Tuning a minibinder against a UPF0311 protein

The starting design is a 77-residue minibinder that lays two helices, two strands and their loops against the UPF0311 protein C41B8_03396 from Salinisphaera. The structures and binding effects described here all come from computation, not experiment.

Target sequence: MALLLDSEVDMTEPQAPALTFICRLQVSLGEPVDFGVNALGRRRYVPITGGTVSGPYLSGRVLPGGGDWQTIRPDGVVDLRAQYAFELDCGTYIEMDNSGLRYAPPDVAAELAAGRAVSPSDYYFQTCARLNAAAGPYDWLTRTLFVAGAERHADQVDVELFALGLLSCDKREGQS

Starting binder: RAITDPDERADAHAAARERLRAEGVPIRDLEYPADPRGSRPYSGFVPERRGTSAERNALPDRVFRAVRAEFRRREAR

A model of the two together, with the target as the first chain:
């Protein structure tokens, strides 16, 4: 069986989606509330007390009153969902629903828990987000998926938010 | 009307930066270069992280109020 069809082997490289940088969030945290442990893990709530939004597409402040709901699983994975809001510089309000995972080996996790500086390359902290805005200049957020990388500090989380894909305005930047 | 144009936003931010610095408010620059894949560059600023916990928690709102005031002034034109 001659395989002149060796040319049928497709060596196509996978194509990653583009990422567009949206903003950096510096999210201020309050004292954690520990609900204790059960068979599913340890439950915690971390209040969000404020912060900043800085970036080419969104800028403003993080509103207090939101929070980060966490399950620390028996295997050490922190499964988290933060819900909060921004007030943009123009006065528009944006809702944020950010779900993700944080994982570090036990020795690194102990350093994080002690509030000591840990390189973000020594642990995993990645999220997926949904944003919501009223009809108007920011409602494109409701038609976009977002991902983020994050860094955990003692009283703050830094989040860099990216849109999955190129935004329409960027694809046609010269068409203003 | 809301300011959504990138150049207008940049001008308002630059004016607010100047005012905050003149008042001695502790801010630092935050720069993101253009991404070759089309992300825009960004030249802005954030509050410095210094002082007591209470001062660090209050500073973002003070900085935001200055930026927001500059936006309101320009939107009133």

The binder's first helix hydrogen-bonds to target loops through Arg9 and His13. Its strands set Tyr32 against target Phe21 and Glu160, and Tyr42 across target Ser54, Gly55 and Pro56. Along its second helix, Phe64, Val67, Arg68 and Phe71 cover the target around Glu87 to Cys90. Salt bridges join binder Arg49 and Arg56 to target Asp155, and binder Asp61 to target Arg61. This is the first template, the best design so far, against which new mutations are judged.

The first design has glutamine in place of Phe45 and isoleucine in place of Glu75. Predicted affinity falls sharply, and the binder cannot be placed reliably. The original residues only graze target Ser54 and Cys90, respectively, so their contacts do not explain the drop.

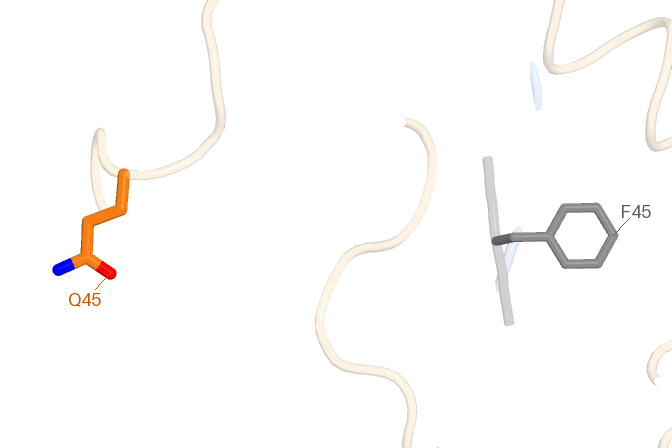
Glutamine in place of Phe45, overlaid on the earlier pose, with the old side chain gray and the new one orange; target residues, blue in close-ups, are too distant to appear. Here and below, any dashes link polar atoms that lie close in one sampled model; some don't hold up in repeat predictions, and the text doesn't count them.

Tyrosine in place of Val46, with histidine in place of Arg49, comes out behind in the prediction. The tyrosine reaches target Arg24 and Gln26. The histidine hydrogen-bonds to target Asp155 and Gln156, but the arginine's salt bridge is gone. Histidine is shorter and usually uncharged, so it may suit that acidic spot less well, though either mutation could be responsible.

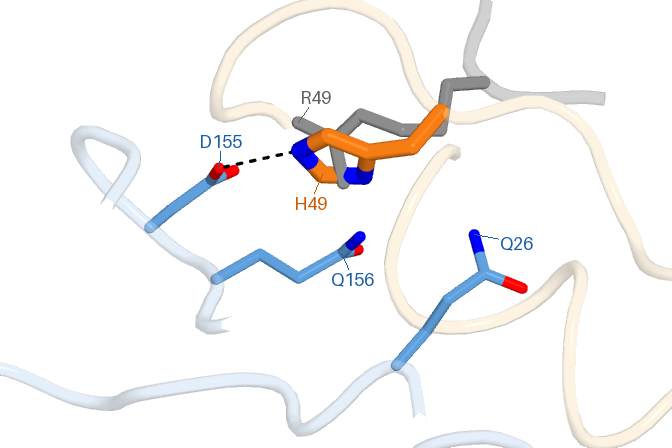
Histidine in place of Arg49, with target Gln26, Asp155 and Gln156.

Tryptophan in place of Asp35 is predicted to boost binding. The aspartate has no lasting contact with the target, whereas the tryptophan rests against target Phe21 and Phe162 and forms a backbone-to-backbone hydrogen bond with Phe21. Next door, binder Pro36 now meets target Thr20 and Leu166. The large ring probably covers an aromatic patch and helps seat the whole loop. This design becomes the template.

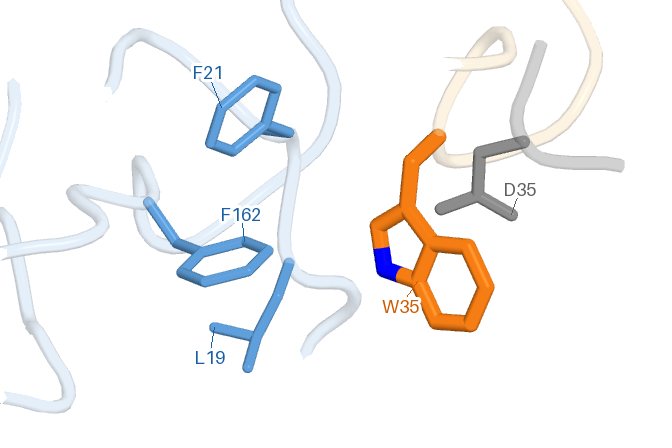
Tryptophan in place of Asp35, with target Leu19, Phe21 and Phe162.

With arginine in place of Ser39 and valine in place of Phe71, the design underperforms in silico. The arginine hydrogen-bonds to target Thr20 and touches Leu166, but the binder loses the Trp35 backbone bond and the contact from Pro36 to that same leucine. The small valine keeps target Asp89 and lets go of Cys90. Crowding in the loop and thinner coverage on the helix are both plausible costs.

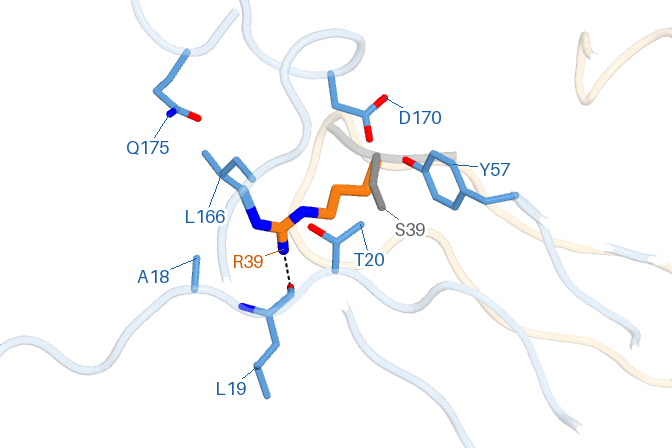
Arginine in place of Ser39, with nearby target residues including Thr20, Leu166 and Asp170.

Valine in place of Arg9, together with leucine in place of Tyr32, is predicted to be neutral, so the template stays. Arg9 only brushes the target in this template, and valine makes no consistent contact. The leucine gives up target Arg24 and the hydrogen bond to Glu160 but stays against Phe21, suggesting that hydrophobic contact is the main job at position 32.

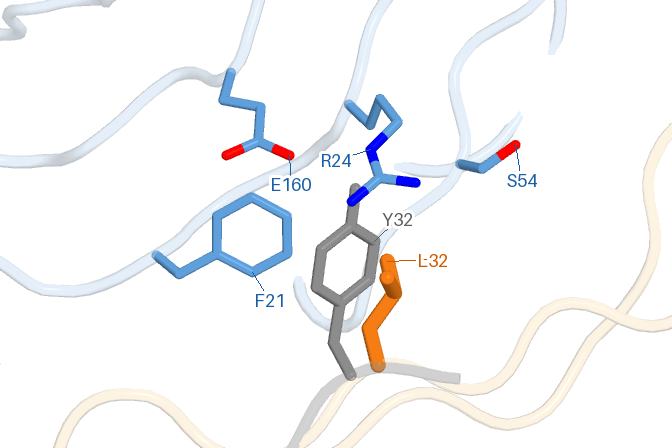
Leucine in place of Tyr32, with target Phe21, Arg24, Ser54 and Glu160.

Next come aspartate in place of Arg49 and isoleucine in place of Arg68. Together they are predicted to diminish binding greatly. Position 49 loses its hold on target Asp155 and Gln156, as might be expected when a negative charge replaces the partner of another negative charge. The isoleucine touches target Asp89 but cannot reproduce the arginine's hydrogen bonds to the backbone of Asp89 and Cys90. Both losses may contribute.

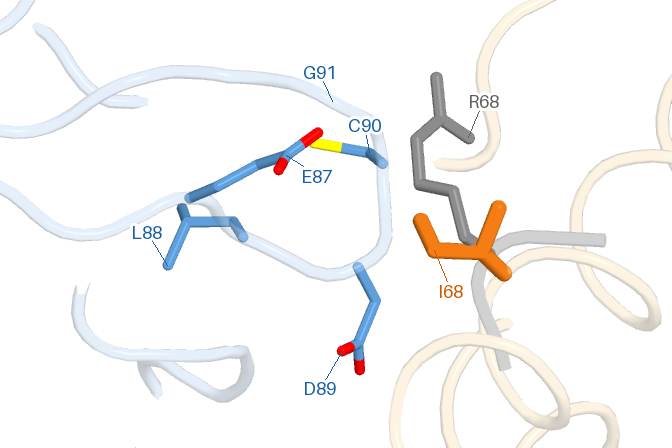
Isoleucine in place of Arg68, with the target stretch from Glu87 to Gly91.

Phenylalanine in place of Tyr32 leaves predicted affinity about level, and the tyrosine is kept. Removing the hydroxyl removes the hydrogen bond to target Glu160, while the ring stays against Phe21 and Arg24 and adds Ser54. As with leucine, that bond appears dispensable.

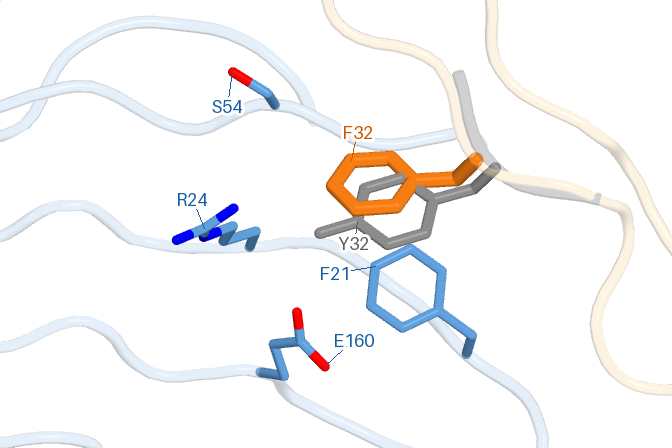
Phenylalanine in place of Tyr32, with target Phe21, Arg24, Ser54 and Glu160.

Asparagine in place of Tyr42, with glutamate in place of Ala58, comes out far behind in the prediction, with no dependable binding position. Ala58 has no regular target partner, but Tyr42 lies over target Ser54, Gly55 and Pro56. Glycine and proline offer a surface that suits a broad ring, so losing the tyrosine is a likely cause, although the glutamate could also interfere.

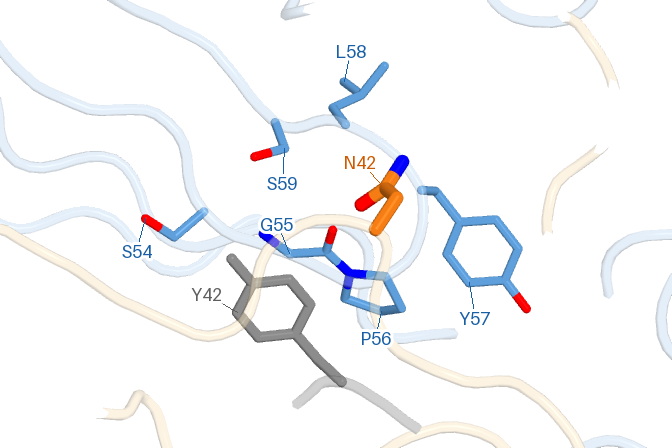
Asparagine in place of Tyr42, overlaid on the earlier pose, with target Ser54 through Ser59.

Another design pairs asparagine in place of Tyr42 with aspartate in place of Trp35. It is predicted to be strongly deleterious. The binder shifts, the asparagine scarcely reaches target Gly55 and Pro56, and position 35 leaves target Phe21 and Phe162 for Pro56. Undoing the tryptophan presumably explains part of the drop, but both designs with Asn42 fare poorly, which also points to the tyrosine.

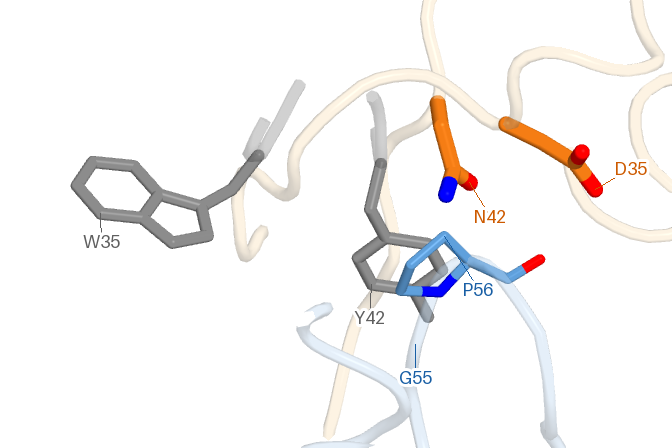
Aspartate in place of Trp35 and asparagine in place of Tyr42, with the old binder overlaid on the new pose beside target Gly55 and Pro56.

With lysine in place of Tyr32 and tryptophan in place of Glu75, predicted affinity falls steeply, and the placement becomes too uncertain to read new contacts. Unlike leucine or phenylalanine, lysine would bring a positive charge to target Phe21 and Arg24. That is a plausible mismatch, but the bulky tryptophan may share the blame.

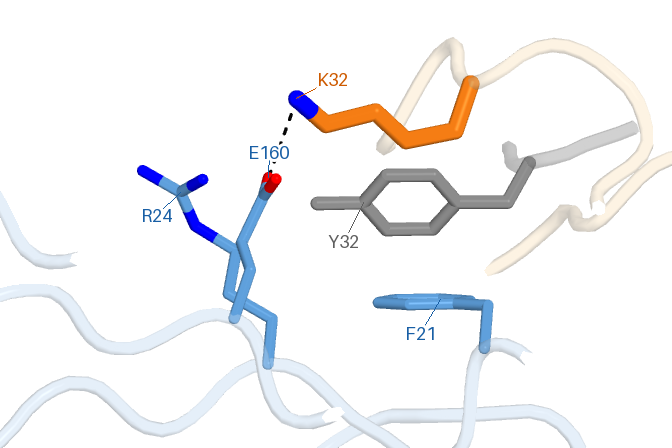
Lysine in place of Tyr32, with target Phe21, Arg24 and Glu160.

Methionine in place of Arg68, on its own, is predicted to diminish binding. Like isoleucine, it touches target Asp89 while giving up the backbone hydrogen bonds and the contacts with Cys90 and Gly91. Methionine has length and flexibility but cannot donate those bonds, so this loop seems to favor arginine's polar tip.

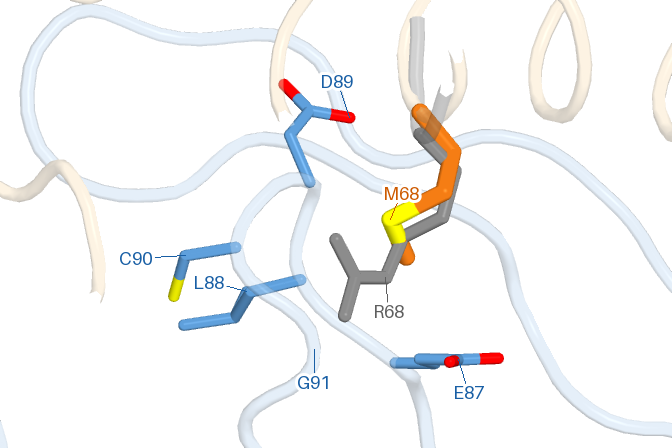
Methionine in place of Arg68, with target Glu87 through Gly91.

Lysine in place of Glu75 is predicted to be neutral and is not carried forward. The glutamate just skims target Cys90 and the lysine finds no stable partner, so charge here seems to matter little. Binder Arg68 also loses Cys90 and Gly91 without apparent cost, hinting that its remaining bond to the target's Asp89 backbone counts for more.

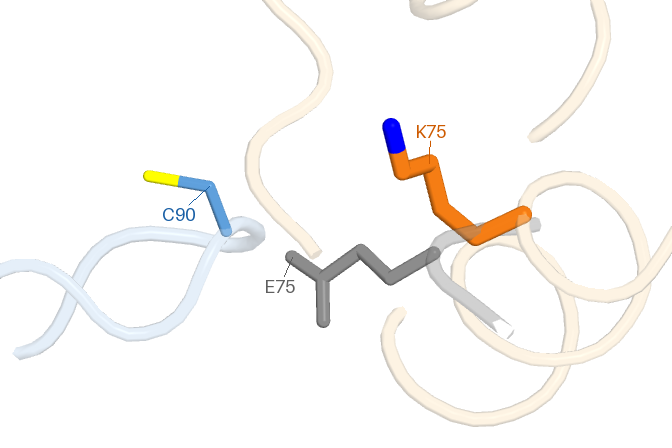
Lysine in place of Glu75, with target Cys90.

A design with valine in place of Pro36 underperforms in silico. The proline's contacts with target Thr20 and Leu166 disappear, and binder Trp35 loses both its packing and its backbone bond with target Phe21. Proline restricts the backbone, so it probably holds the loop in a shape that presents the tryptophan.

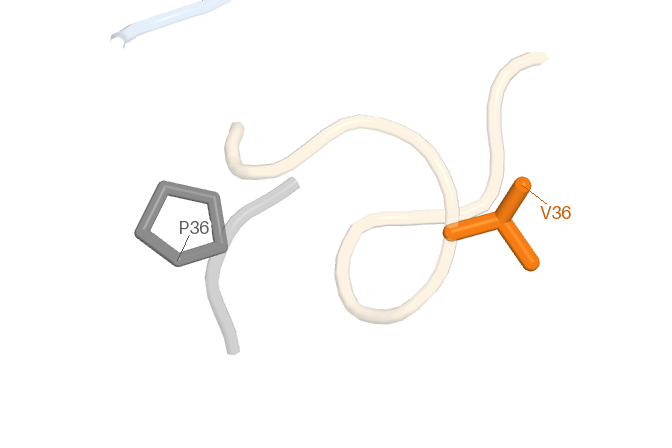
Valine in place of Pro36, with the old binder overlaid on the new pose and no target residue near enough to draw.

Glutamine in place of Asn57, with tyrosine in place of Phe71, comes out ahead in the prediction. The asparagine barely reaches target Ser28, while glutamine, one carbon longer, hydrogen-bonds to target Thr49 and the backbone of Leu29. The tyrosine covers target Asp89 and Cys90 much as phenylalanine does. The new bonds may explain the gain, which comes despite losing the Trp35 backbone bond, but neither mutation is tested alone. Both enter the template.

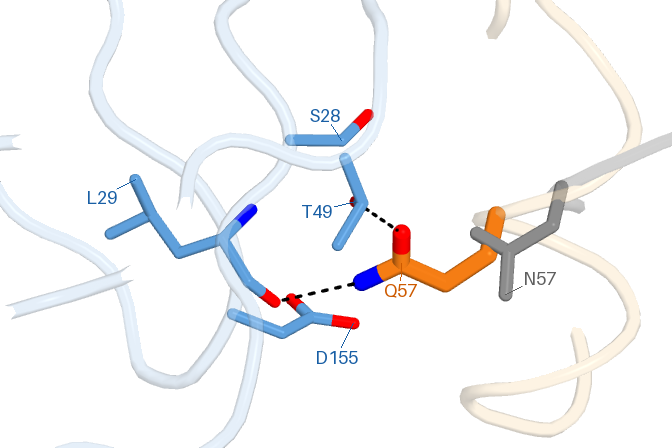
Glutamine in place of Asn57, with target Ser28, Leu29, Thr49 and Asp155.

Valine in place of Pro60, with phenylalanine in place of Tyr71, outperforms that template in silico. The pose shifts, position 60 trades target Gly51 for Thr52, and binder Trp35 regains its backbone bond to target Phe21. The restored phenylalanine keeps the same partners as the tyrosine. Replacing a helical proline may let the binder settle differently, though the two effects cannot be separated. This design becomes the template.

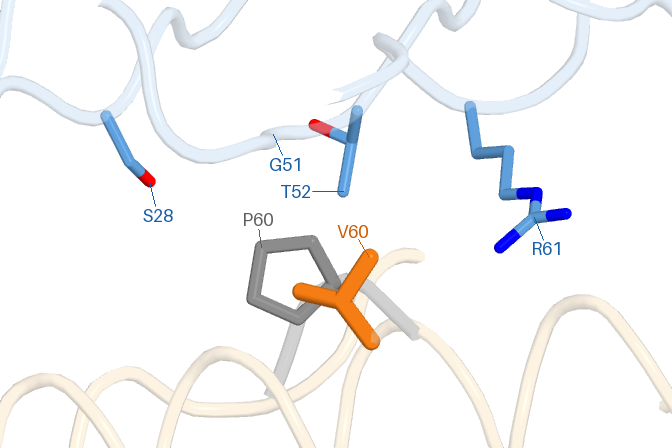
Valine in place of Pro60, with target Ser28, Gly51, Thr52 and Arg61.

Arginine in place of Tyr32, with alanine in place of Asp61, is predicted to be highly deleterious, and no credible arrangement of the complex emerges. The arginine would put another positive charge near target Arg24, echoing the lysine design. The alanine cannot form the salt bridge with target Arg61. Either could undermine the interface.

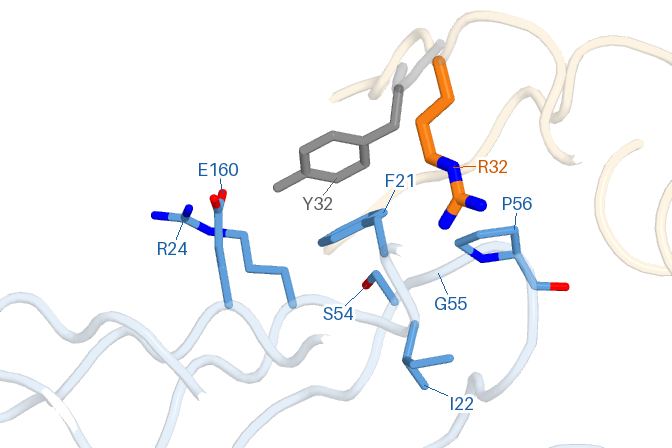
Arginine in place of Tyr32, overlaid on the earlier pose, with target residues including Phe21, Arg24 and Glu160.

With methionine in place of both Phe64 and Glu75, predicted affinity falls a long way. Met64 still touches target Gly60, Arg61 and Glu87, but exchanges Leu88 for Asp89, and binder Arg68 slips off target Cys90 and Gly91. Met75 stays clear of the target. A flexible chain may fill the site less well than a flat ring, although the second mutation prevents a firm assignment.

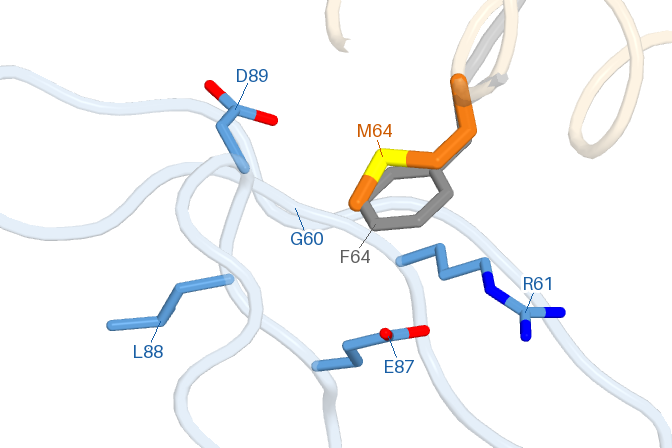
Methionine in place of Phe64, with target Gly60, Arg61, Glu87, Leu88 and Asp89.

The best design overall has tryptophan in place of Asp35, glutamine in place of Asn57 and valine in place of Pro60. It comes out far ahead of the start in the prediction, with a confidently modelled interface. In its shifted pose, Gln57 lies against target Gly50 and hydrogen-bonds to the backbone of Gly51.

Final binder: RAITDPDERADAHAAARERLRAEGVPIRDLEYPAWPRGSRPYSGFVPERRGTSAERQALVDRVFRAVRAEFRRREAR

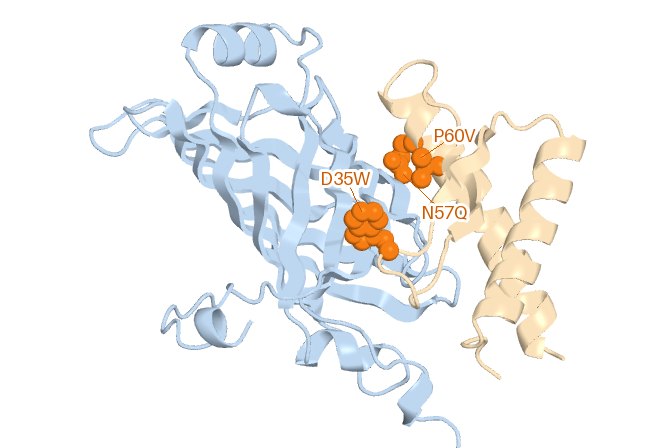
The final complex, with the target pale blue, the binder pale orange and the side chains that differ from the start as orange spheres.

The predictions favor a binder that covers this target with rings and supports them with well-placed polar groups. The clearest evidence is for tryptophan at binder position 35 over target Phe21 and Phe162, proline beside it at 36, and arginine at 68 bonding to the backbone of the target's Asp89 loop. Position 32 accepts tyrosine, phenylalanine or, apparently, leucine against target Phe21.

Paired mutations suggest, less firmly, keeping aromatic rings at binder position 42 over target Gly55 and Pro56, at 64 by target Arg61 and Leu88, and at 71 by target Asp89 and Cys90. They also favor binder Arg49 opposite target Asp155, binder Asp61 opposite target Arg61, and the binder's Gln57 and Val60 along the target strand from Gly50 to Thr52.

The changes to avoid, on these predictions, are a nonpolar replacement for Arg68 and the loss of Trp35 or Pro36. A positive charge at 32, an acid at 49 and a small polar residue at 42 also look risky, as does assuming that a residue such as Phe45 is free to change just because it hardly meets the target.